# Antibody substitutions against an acyl carrier protein

The target was an acyl carrier protein from Comamonadaceae: MSHPQLPTIQRIISESLLIPADRIALENPIAGLHNIDSLSFEMIIVAMEAESGKSIEPENLMPLKTVGDLADLLNKLKQTS

The starting Fv, numbered sequentially along each chain, was: VH: QVQLVQSGAEVKKPGSSVKVSCKASGGISGTIIISWVRQAPGQGLEWMGWIDIEDGVTNYAQKFQGRVIITADESSNTAYMELNSLKSEDTAVYYCAKIMPLDEEYNTGIGPAVIDIWGQGTMVTVSS VL: DIVLTQTPLSLPVSLGDQASISCRSSQSHGLLKPLTLLHWYLQKPGQSPKLLIYKVSDRYSGVPDRFSGSGSGTDFTLKISRVEAEDLGVYFCSQSQLFFRFTFGAGTKLELK

A model of the two together, with the target as the first chain:
Amino acid sequence: MSHPQLPTIQRIISESLLIPADRIALENPIAGLHNIDSLSFEMIIVAMEAESGKSIEPENLMPLKTVGDLADLLNKLKQTS
Amino acid sequence: QVQLVQSGAEVKKPGSSVKVSCKASGGISGTIIISWVRQAPGQGLEWMGWIDIEDGVTNYAQKFQGRVIITADESSNTAYMELNSLKSEDTAVYYCAKIMPLDEEYNTGIGPAVIDIWGQGTMVTVSS
Amino acid sequence: DIVLTQTPLSLPVSLGDQASISCRSSQSHGLLKPLTLLHWYLQKPGQSPKLLIYKVSDRYSGVPDRFSGSGSGTDFTLKISRVEAEDLGVYFCSQSQLFFRFTFGAGTKLELK
Repeated sequence: MSHPQLPTIQRIISESLLIPADRIALENPIAGLHNIDSLSFEMIIVAMEAESGKSIEPENLMPLKTVGDLADLLNKLKQTS
Repeated sequence: QVQLVQSGAEVKKPGSSVKVSCKASGGISGTIIISWVRQAPGQGLEWMGWIDIEDGVTNYAQKFQGRVIITADESSNTAYMELNSLKSEDTAVYYCAKIMPLDEEYNTGIGPAVIDIWGQGTMVTVSS
Repeated sequence: DIVLTQTPLSLPVSLGDQASISCRSSQSHGLLKPLTLLHWYLQKPGQSPKLLIYKVSDRYSGVPDRFSGSGSGTDFTLKISRVEAEDLGVYFCSQSQLFFRFTFGAGTKLELK
């Protein structure tokens, strides 16, 4: 089953980390993504904020492990007004 | 309780490669994440990268990206660090060390951590 | 990347002296700063580093209470209330960043006068 935010999160990660979008899967651990560090992760978070129009608080980042978790967070942000 | 034992000292020529092993033993419970840190003679400590022995996920310091390869053999609880294209400035003691995550509630790859247990070190000498 | 600046680089003492070592982090404020913490290590001559203090002020198991850590923001301090011979060596501060990435200070050598 595909995730509704998969294409969007793939684009965001691909642009922030400079890796091909088709190499990014929901099961990938964030910590293992090529070029991931504190700065590039902040770039991903800023892009997600711009995409959703919502702020992301640090406590929302604590439970994240996979790309799928990022996609879920983005989906949740888009569902609130 | 967890102990890290490293392979012995090596003497290498410039342009060659070295592969150092690190075996974890003792009261191992759950995932072991092994970091590599080096120390040139009379110098400070320099973090190189880590590996999660269970799933093979790696993360590298930018300075070493493309030159270092960290691998693991889960069945033997052993991590390896291979450094390629050696130069004289790579002469150092190479330590393996265990990462202890400090965000126990979530157990994520994002939260804070500390290095708590160190191996005995492996001297690698690169001389022409 | 974060730069950790330790002062002094060398600290000559007599046994029984108080000692104070500073570590200043270049880390700017950011969204993810609460996810990073500062630690202290001692490397005795000929030995591997050993953890002393983690999470700014928590003593690791077996570390005597004459060692204390403090600080906030970008400025951190390790204090030894009465230096003993076994305390001699090089002290490193270290800061963990996201994804278990680490930076170390250059070290402070605690040595006899």

All structures and binding effects described here came from prediction, not experiment.

## Light L98V

Light L98V was expected to enhance affinity and became the parent. In CDR-L3, leucine had packed against target S38 and F41 and made a backbone hydrogen bond to S38. Valine kept only the S38 packing, but heavy I110, light L32 and light P34 gained contacts. The shorter side chain may have let neighboring loops settle closer.

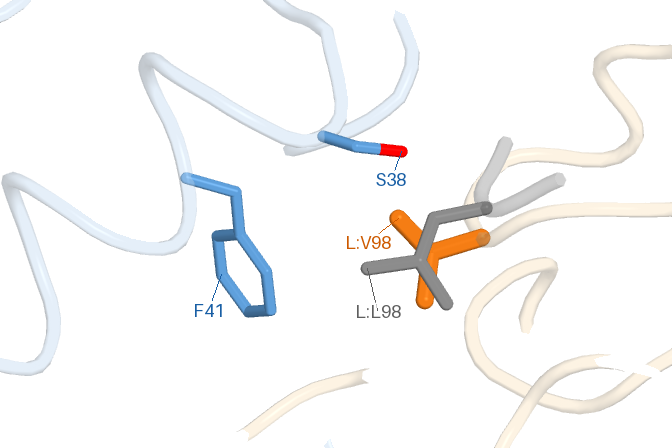
Light L98V beside target S38 and F41, with the old side chain gray, the new one orange and target residues blue. Only one of the repeated predictions is pictured each time, with dashes for its possible hydrogen bonds; the description keeps to bonds found in a majority of the models.

## Light F99V

The modelled interface deteriorated with light F99V, so the parent stayed. Phenylalanine had covered a hydrophobic patch formed by target I30, A31, I36 and F41. Valine touched only A31 and D37, and was probably too short to fill this site.

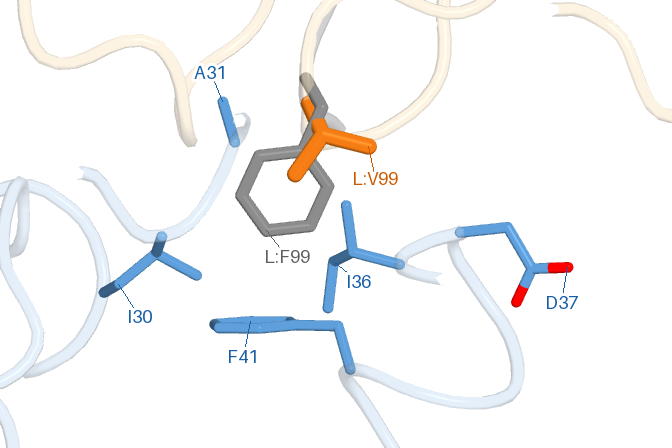
Light F99V with target I30, A31, I36, D37 and F41.

## Light L32T and L35N

Combining light L32T and L35N was predicted to bind far worse and was rejected. These CDR-L1 leucines had packed against target S38, F41 and E42, and against P58 and M62, respectively. Threonine only grazed M62, and asparagine made no lasting contact. Small polar groups likely suited this largely nonpolar surface poorly, though their separate effects were unresolved.

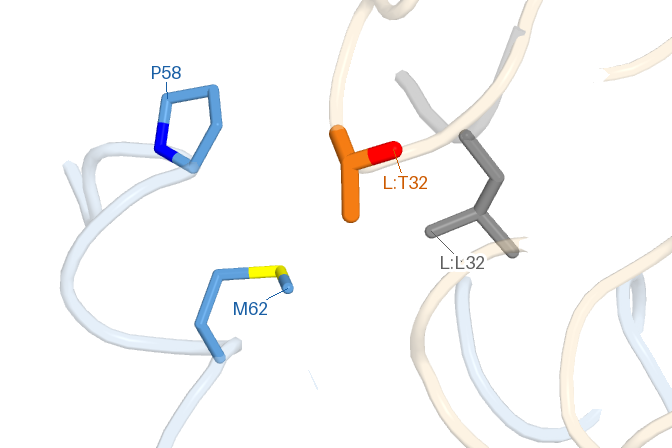
Light L32T near target P58 and M62, with the old binder overlaid on the new pose.

## Heavy I110W

Heavy I110W was expected to reduce affinity and was dropped. At this CDR-H3 position, tryptophan kept isoleucine's packing on target F41 and L61 and hydrogen-bonded to the L64 backbone, but lost M62. Heavy D103, Y106 and T108 also lost interactions with M62 or P63, suggesting that the bulky ring disturbed the loop.

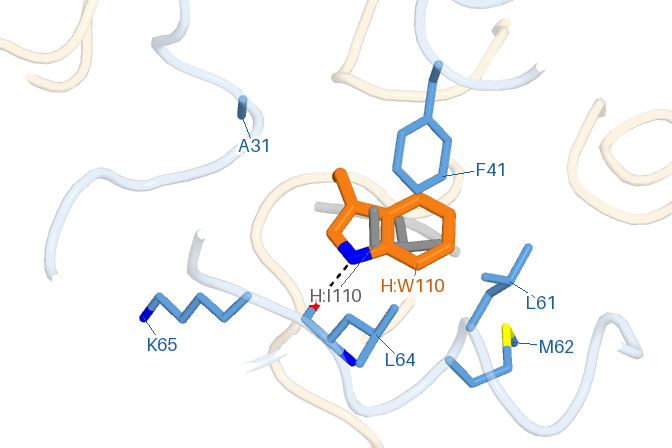
Heavy I110W among target A31, F41, L61, M62, L64 and K65.

## Heavy D103N and light L31R

With heavy D103N and light L31R, the modelled interface improved, and both were carried forward. Arginine retained leucine's packing on target I45 and P58 while forming salt bridges to E42 and E49 and a hydrogen bond to the I56 backbone. Heavy N103 packed on M62 as aspartate had. Charge pairing was a plausible explanation, but neither substitution was tested alone.

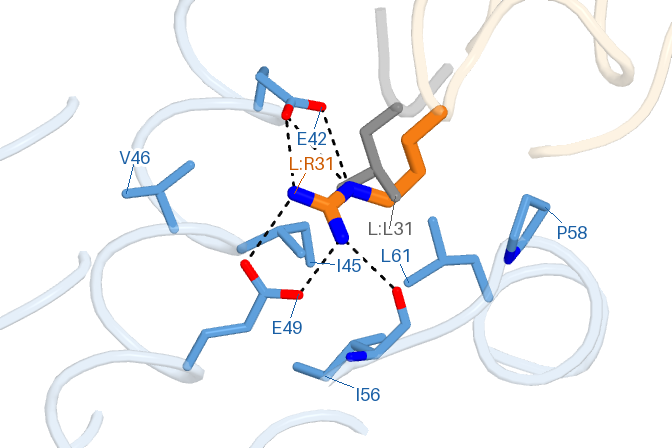
Light L31R with target E42, I45, V46, E49, I56, P58 and L61.

## Heavy G109Y

The heavy G109Y mutant was predicted to bind better and replaced the parent. Glycine had made no stable contact, whereas tyrosine lay against target A31 and K65, and heavy N107 gained a backbone hydrogen bond to K65. The added side chain probably covered surface that CDR-H3 had left unused.

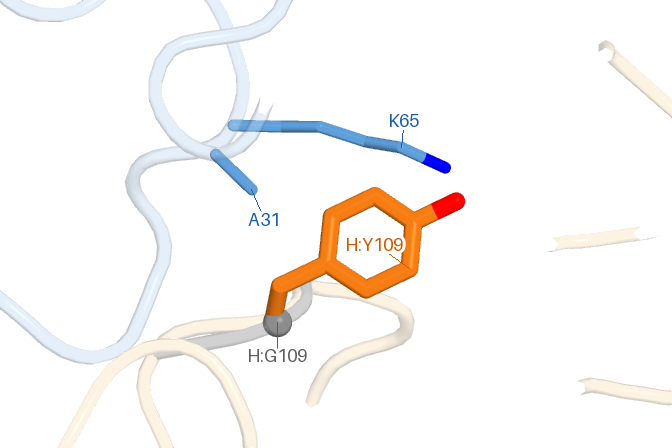
Heavy G109Y beside target A31 and K65.

## Light L35F

Light L35F left predicted affinity about the same and was not adopted here. Phenylalanine extended leucine's packing on target M62 to L61, while heavy Y109 lost its contact with K65. The site seemed to accept either hydrophobic side chain.

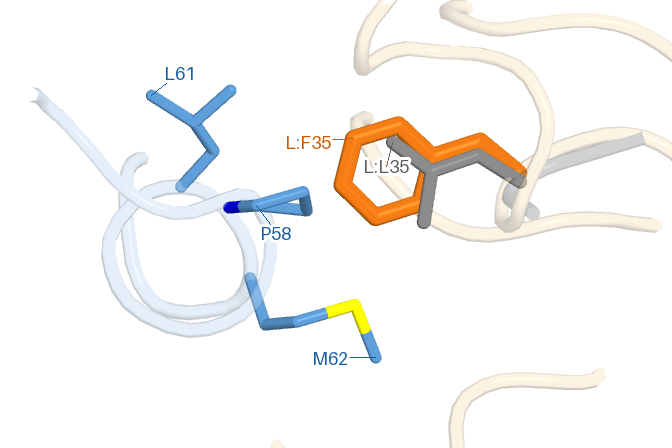
Light L35F with target P58, L61 and M62.

## Light L32M

No clear change in affinity was expected from light L32M, and leucine stayed. Methionine preserved the packing on target F41 and L61 and reached P58, while heavy N107 lost its hydrogen bond to K65. A flexible nonpolar chain apparently served as well as a branched one.

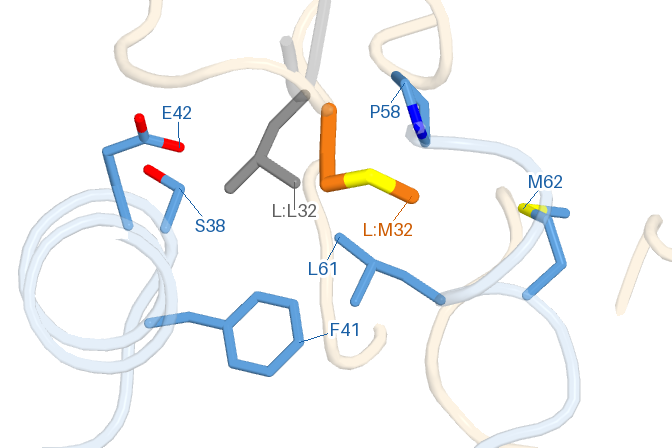
Light L32M among target S38, F41, E42, P58, L61 and M62.

## Heavy Y109Q, heavy I110S and light V98P

The mutant carrying heavy Y109Q, heavy I110S and light V98P was predicted to bind worse and was discarded. Glutamine only brushed target A31 and K65, where tyrosine had packed. Serine lost isoleucine's contact with F41 and scarcely reached M62 and L64, while proline packed on S38. Reduced nonpolar coverage by CDR-H3 may have been responsible, but no single substitution could be blamed.

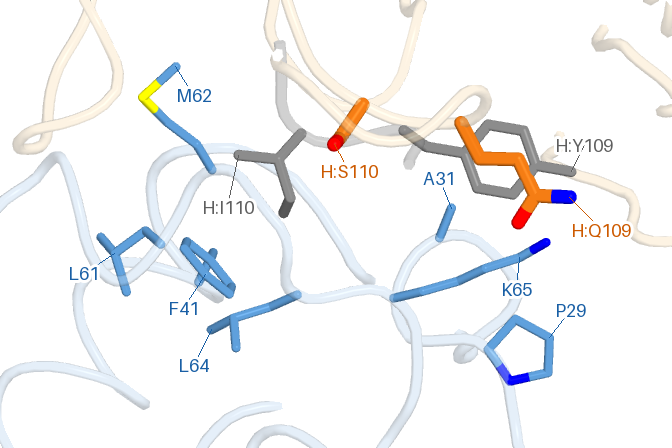
Heavy I110S and Y109Q with target P29, A31, F41, L61, M62, L64 and K65.

## Light K33A

The modelled interface was essentially unchanged by light K33A, which was not kept. Neither lysine nor alanine engaged the target consistently, so this CDR-L1 side chain appeared dispensable. Elsewhere, heavy Q65 gained a hydrogen bond to target H34 without evident benefit.

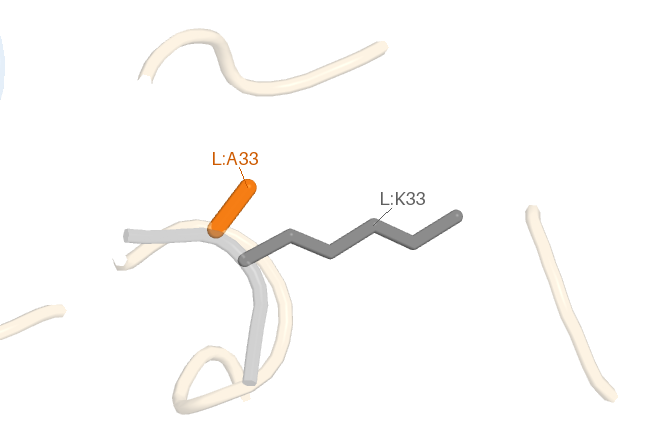
Light K33A, with no target residue close enough to be drawn.

## Heavy M100K and light Q97T

Together, heavy M100K and light Q97T were predicted to bind about as well as the parent, which was retained. Heavy position 100 had no persistent target contact with either residue, and light position 97 only skimmed S38 before and after. Their peripheral placement was consistent with the neutral result.

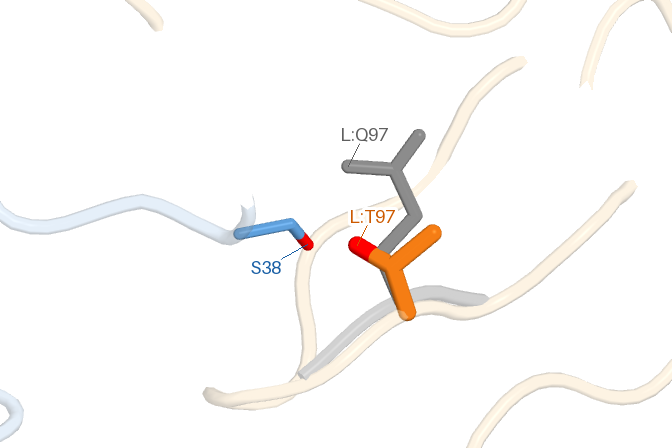
Light Q97T near target S38.

## Heavy Y109G, light L35F and light L37N

Heavy Y109G with light L35F and L37N had little effect on expected affinity, so the parent stood. Glycine gave up tyrosine's packing on target A31 and K65, while phenylalanine spread from M62 onto P58 and L61. Light position 37 made no steady contact in either form. Gains in CDR-L1 may have offset losses in CDR-H3, although L35F alone had been neutral.

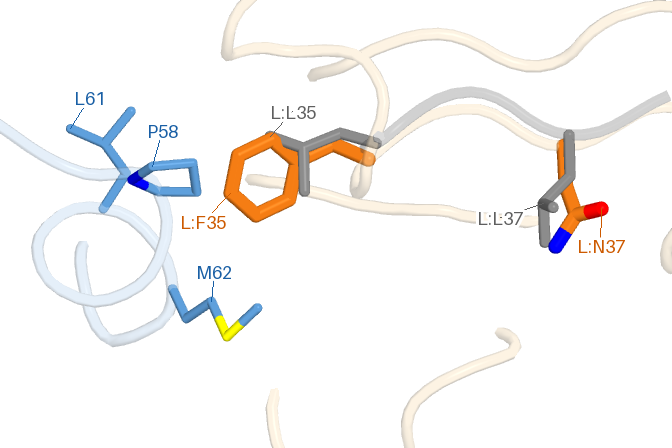
Light L35F and L37N with target P58, L61 and M62.

## Light L35F, L37M and Q97T

Light L35F, L37M and Q97T were jointly expected to enhance affinity, and all entered the parent. Phenylalanine again added target P58 and L61 to the M62 contact, and light P34 gained packing on P58. Methionine had no stable target contact, and threonine, like glutamine, only grazed S38.

L35F had been neutral alone, as had Q97T alongside heavy M100K. An indirect effect of L37M on the loop was possible, but the contacts did not establish why this combination differed.

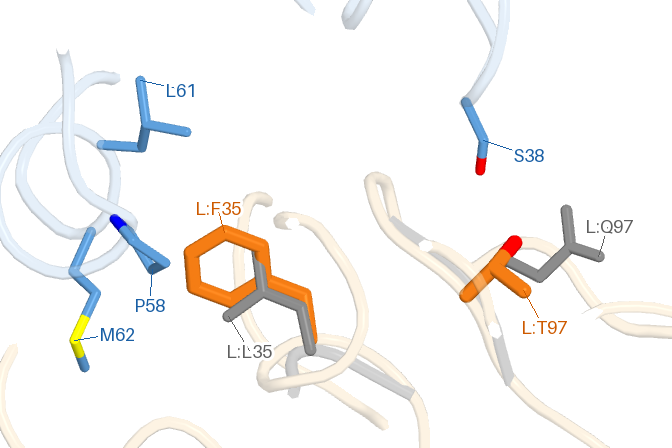
Light L35F and Q97T with target S38, P58, L61 and M62.

## Light F99L

Predicted binding held roughly steady with light F99L, and phenylalanine was kept. Leucine lost target I30 but still packed against A31, I36 and F41. Compared with the earlier valine, this suggested that reaching I36 and F41 mattered more than aromaticity.

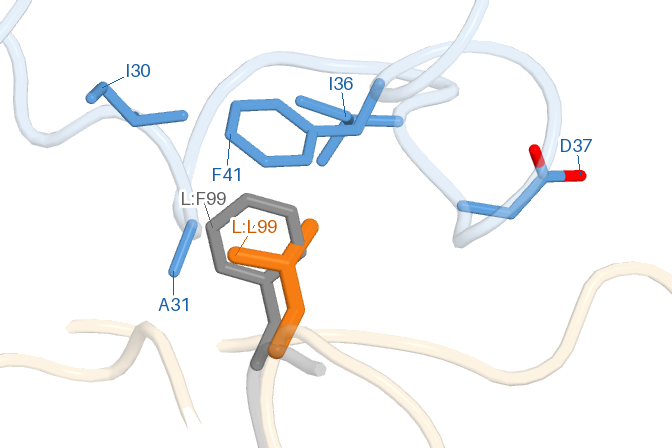
Light F99L with target I30, A31, I36, D37 and F41.

## Heavy Y109K

Heavy Y109K neither improved nor degraded the modelled interface appreciably and was set aside. Lysine kept tyrosine's contact with target A31 but not K65. Its long aliphatic stem may have supplied enough packing to stand in for the ring.

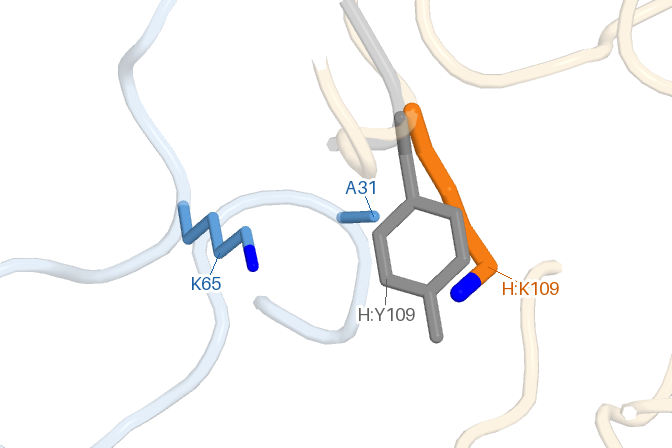
Heavy Y109K beside target A31 and K65.

## Heavy D55G, heavy Y106R and light F99W

The combination of heavy D55G, heavy Y106R and light F99W was expected to reduce affinity and was rejected. Tryptophan touched the same patch as phenylalanine, and glycine removed a marginal CDR-H2 contact with target K65. Arginine lost tyrosine's packing on M62 and P63 and only brushed the like-charged K65. That was the most visible loss, but its contribution was not isolated.

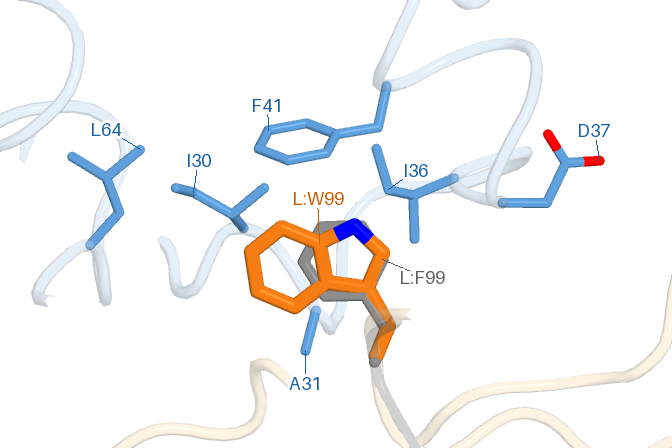
Light F99W with target I30, A31, I36, D37, F41 and L64.

## Heavy I110M

Heavy I110M was predicted to bind much like the parent and was not taken forward. Methionine kept isoleucine's packing on target F41 and L61 and traded M62 for L64. Heavy T108 lost its hydrogen bond to the M62 backbone without a clear penalty, so that bond alone was unlikely to explain the earlier tryptophan result.

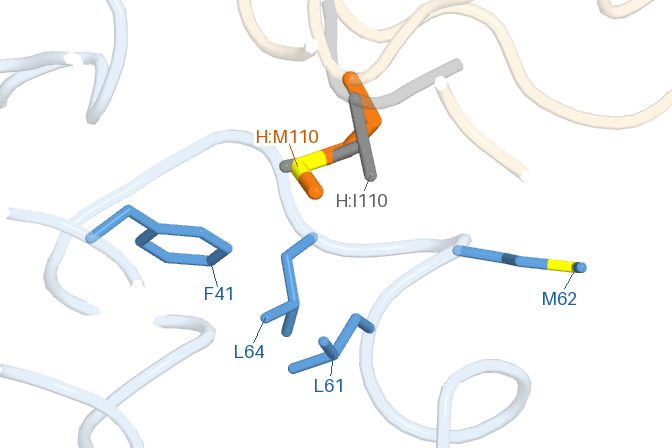
Heavy I110M among target F41, L61, M62 and L64.

## The resulting design and the target's preferences

The best design carried heavy D103N and G109Y with light L31R, L35F, L37M, Q97T and L98V. It was predicted to bind far better than the starting Fv, with a confidently modelled interface.

Its sequence was: VH: QVQLVQSGAEVKKPGSSVKVSCKASGGISGTIIISWVRQAPGQGLEWMGWIDIEDGVTNYAQKFQGRVIITADESSNTAYMELNSLKSEDTAVYYCAKIMPLNEEYNTYIGPAVIDIWGQGTMVTVSS VL: DIVLTQTPLSLPVSLGDQASISCRSSQSHGRLKPFTMLHWYLQKPGQSPKLLIYKVSDRYSGVPDRFSGSGSGTDFTLKISRVEAEDLGVYFCSQSTVFFRFTFGAGTKLELK

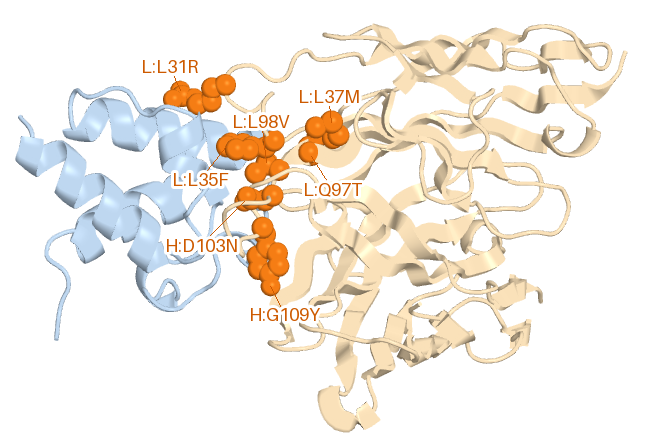
The whole final complex, with the target pale blue, the binder pale orange and side chains that differ from the start as orange spheres.

The predictions favored hydrophobic coverage of the target's helical surface around F41, P58, L61 and M62. Leucine or methionine suited light 32, phenylalanine or leucine light 35, and isoleucine or methionine heavy 110. The adjoining patch around A31 and I36 favored phenylalanine or leucine at light 99, while valine was preferred to leucine at light 98, beside S38.

Around that core, the favored design paired arginine at light 31 with target E42 and E49. Heavy Y106 and T108 covered the stretch from M62 to K65, and tyrosine or lysine at heavy 109 reached A31.

The predictions argued against valine at light 99 and tryptophan at heavy 110. With less certainty, since these substitutions came in combinations, they also disfavored small polar residues at light 32, light 35 and heavy 110, and arginine at heavy 106.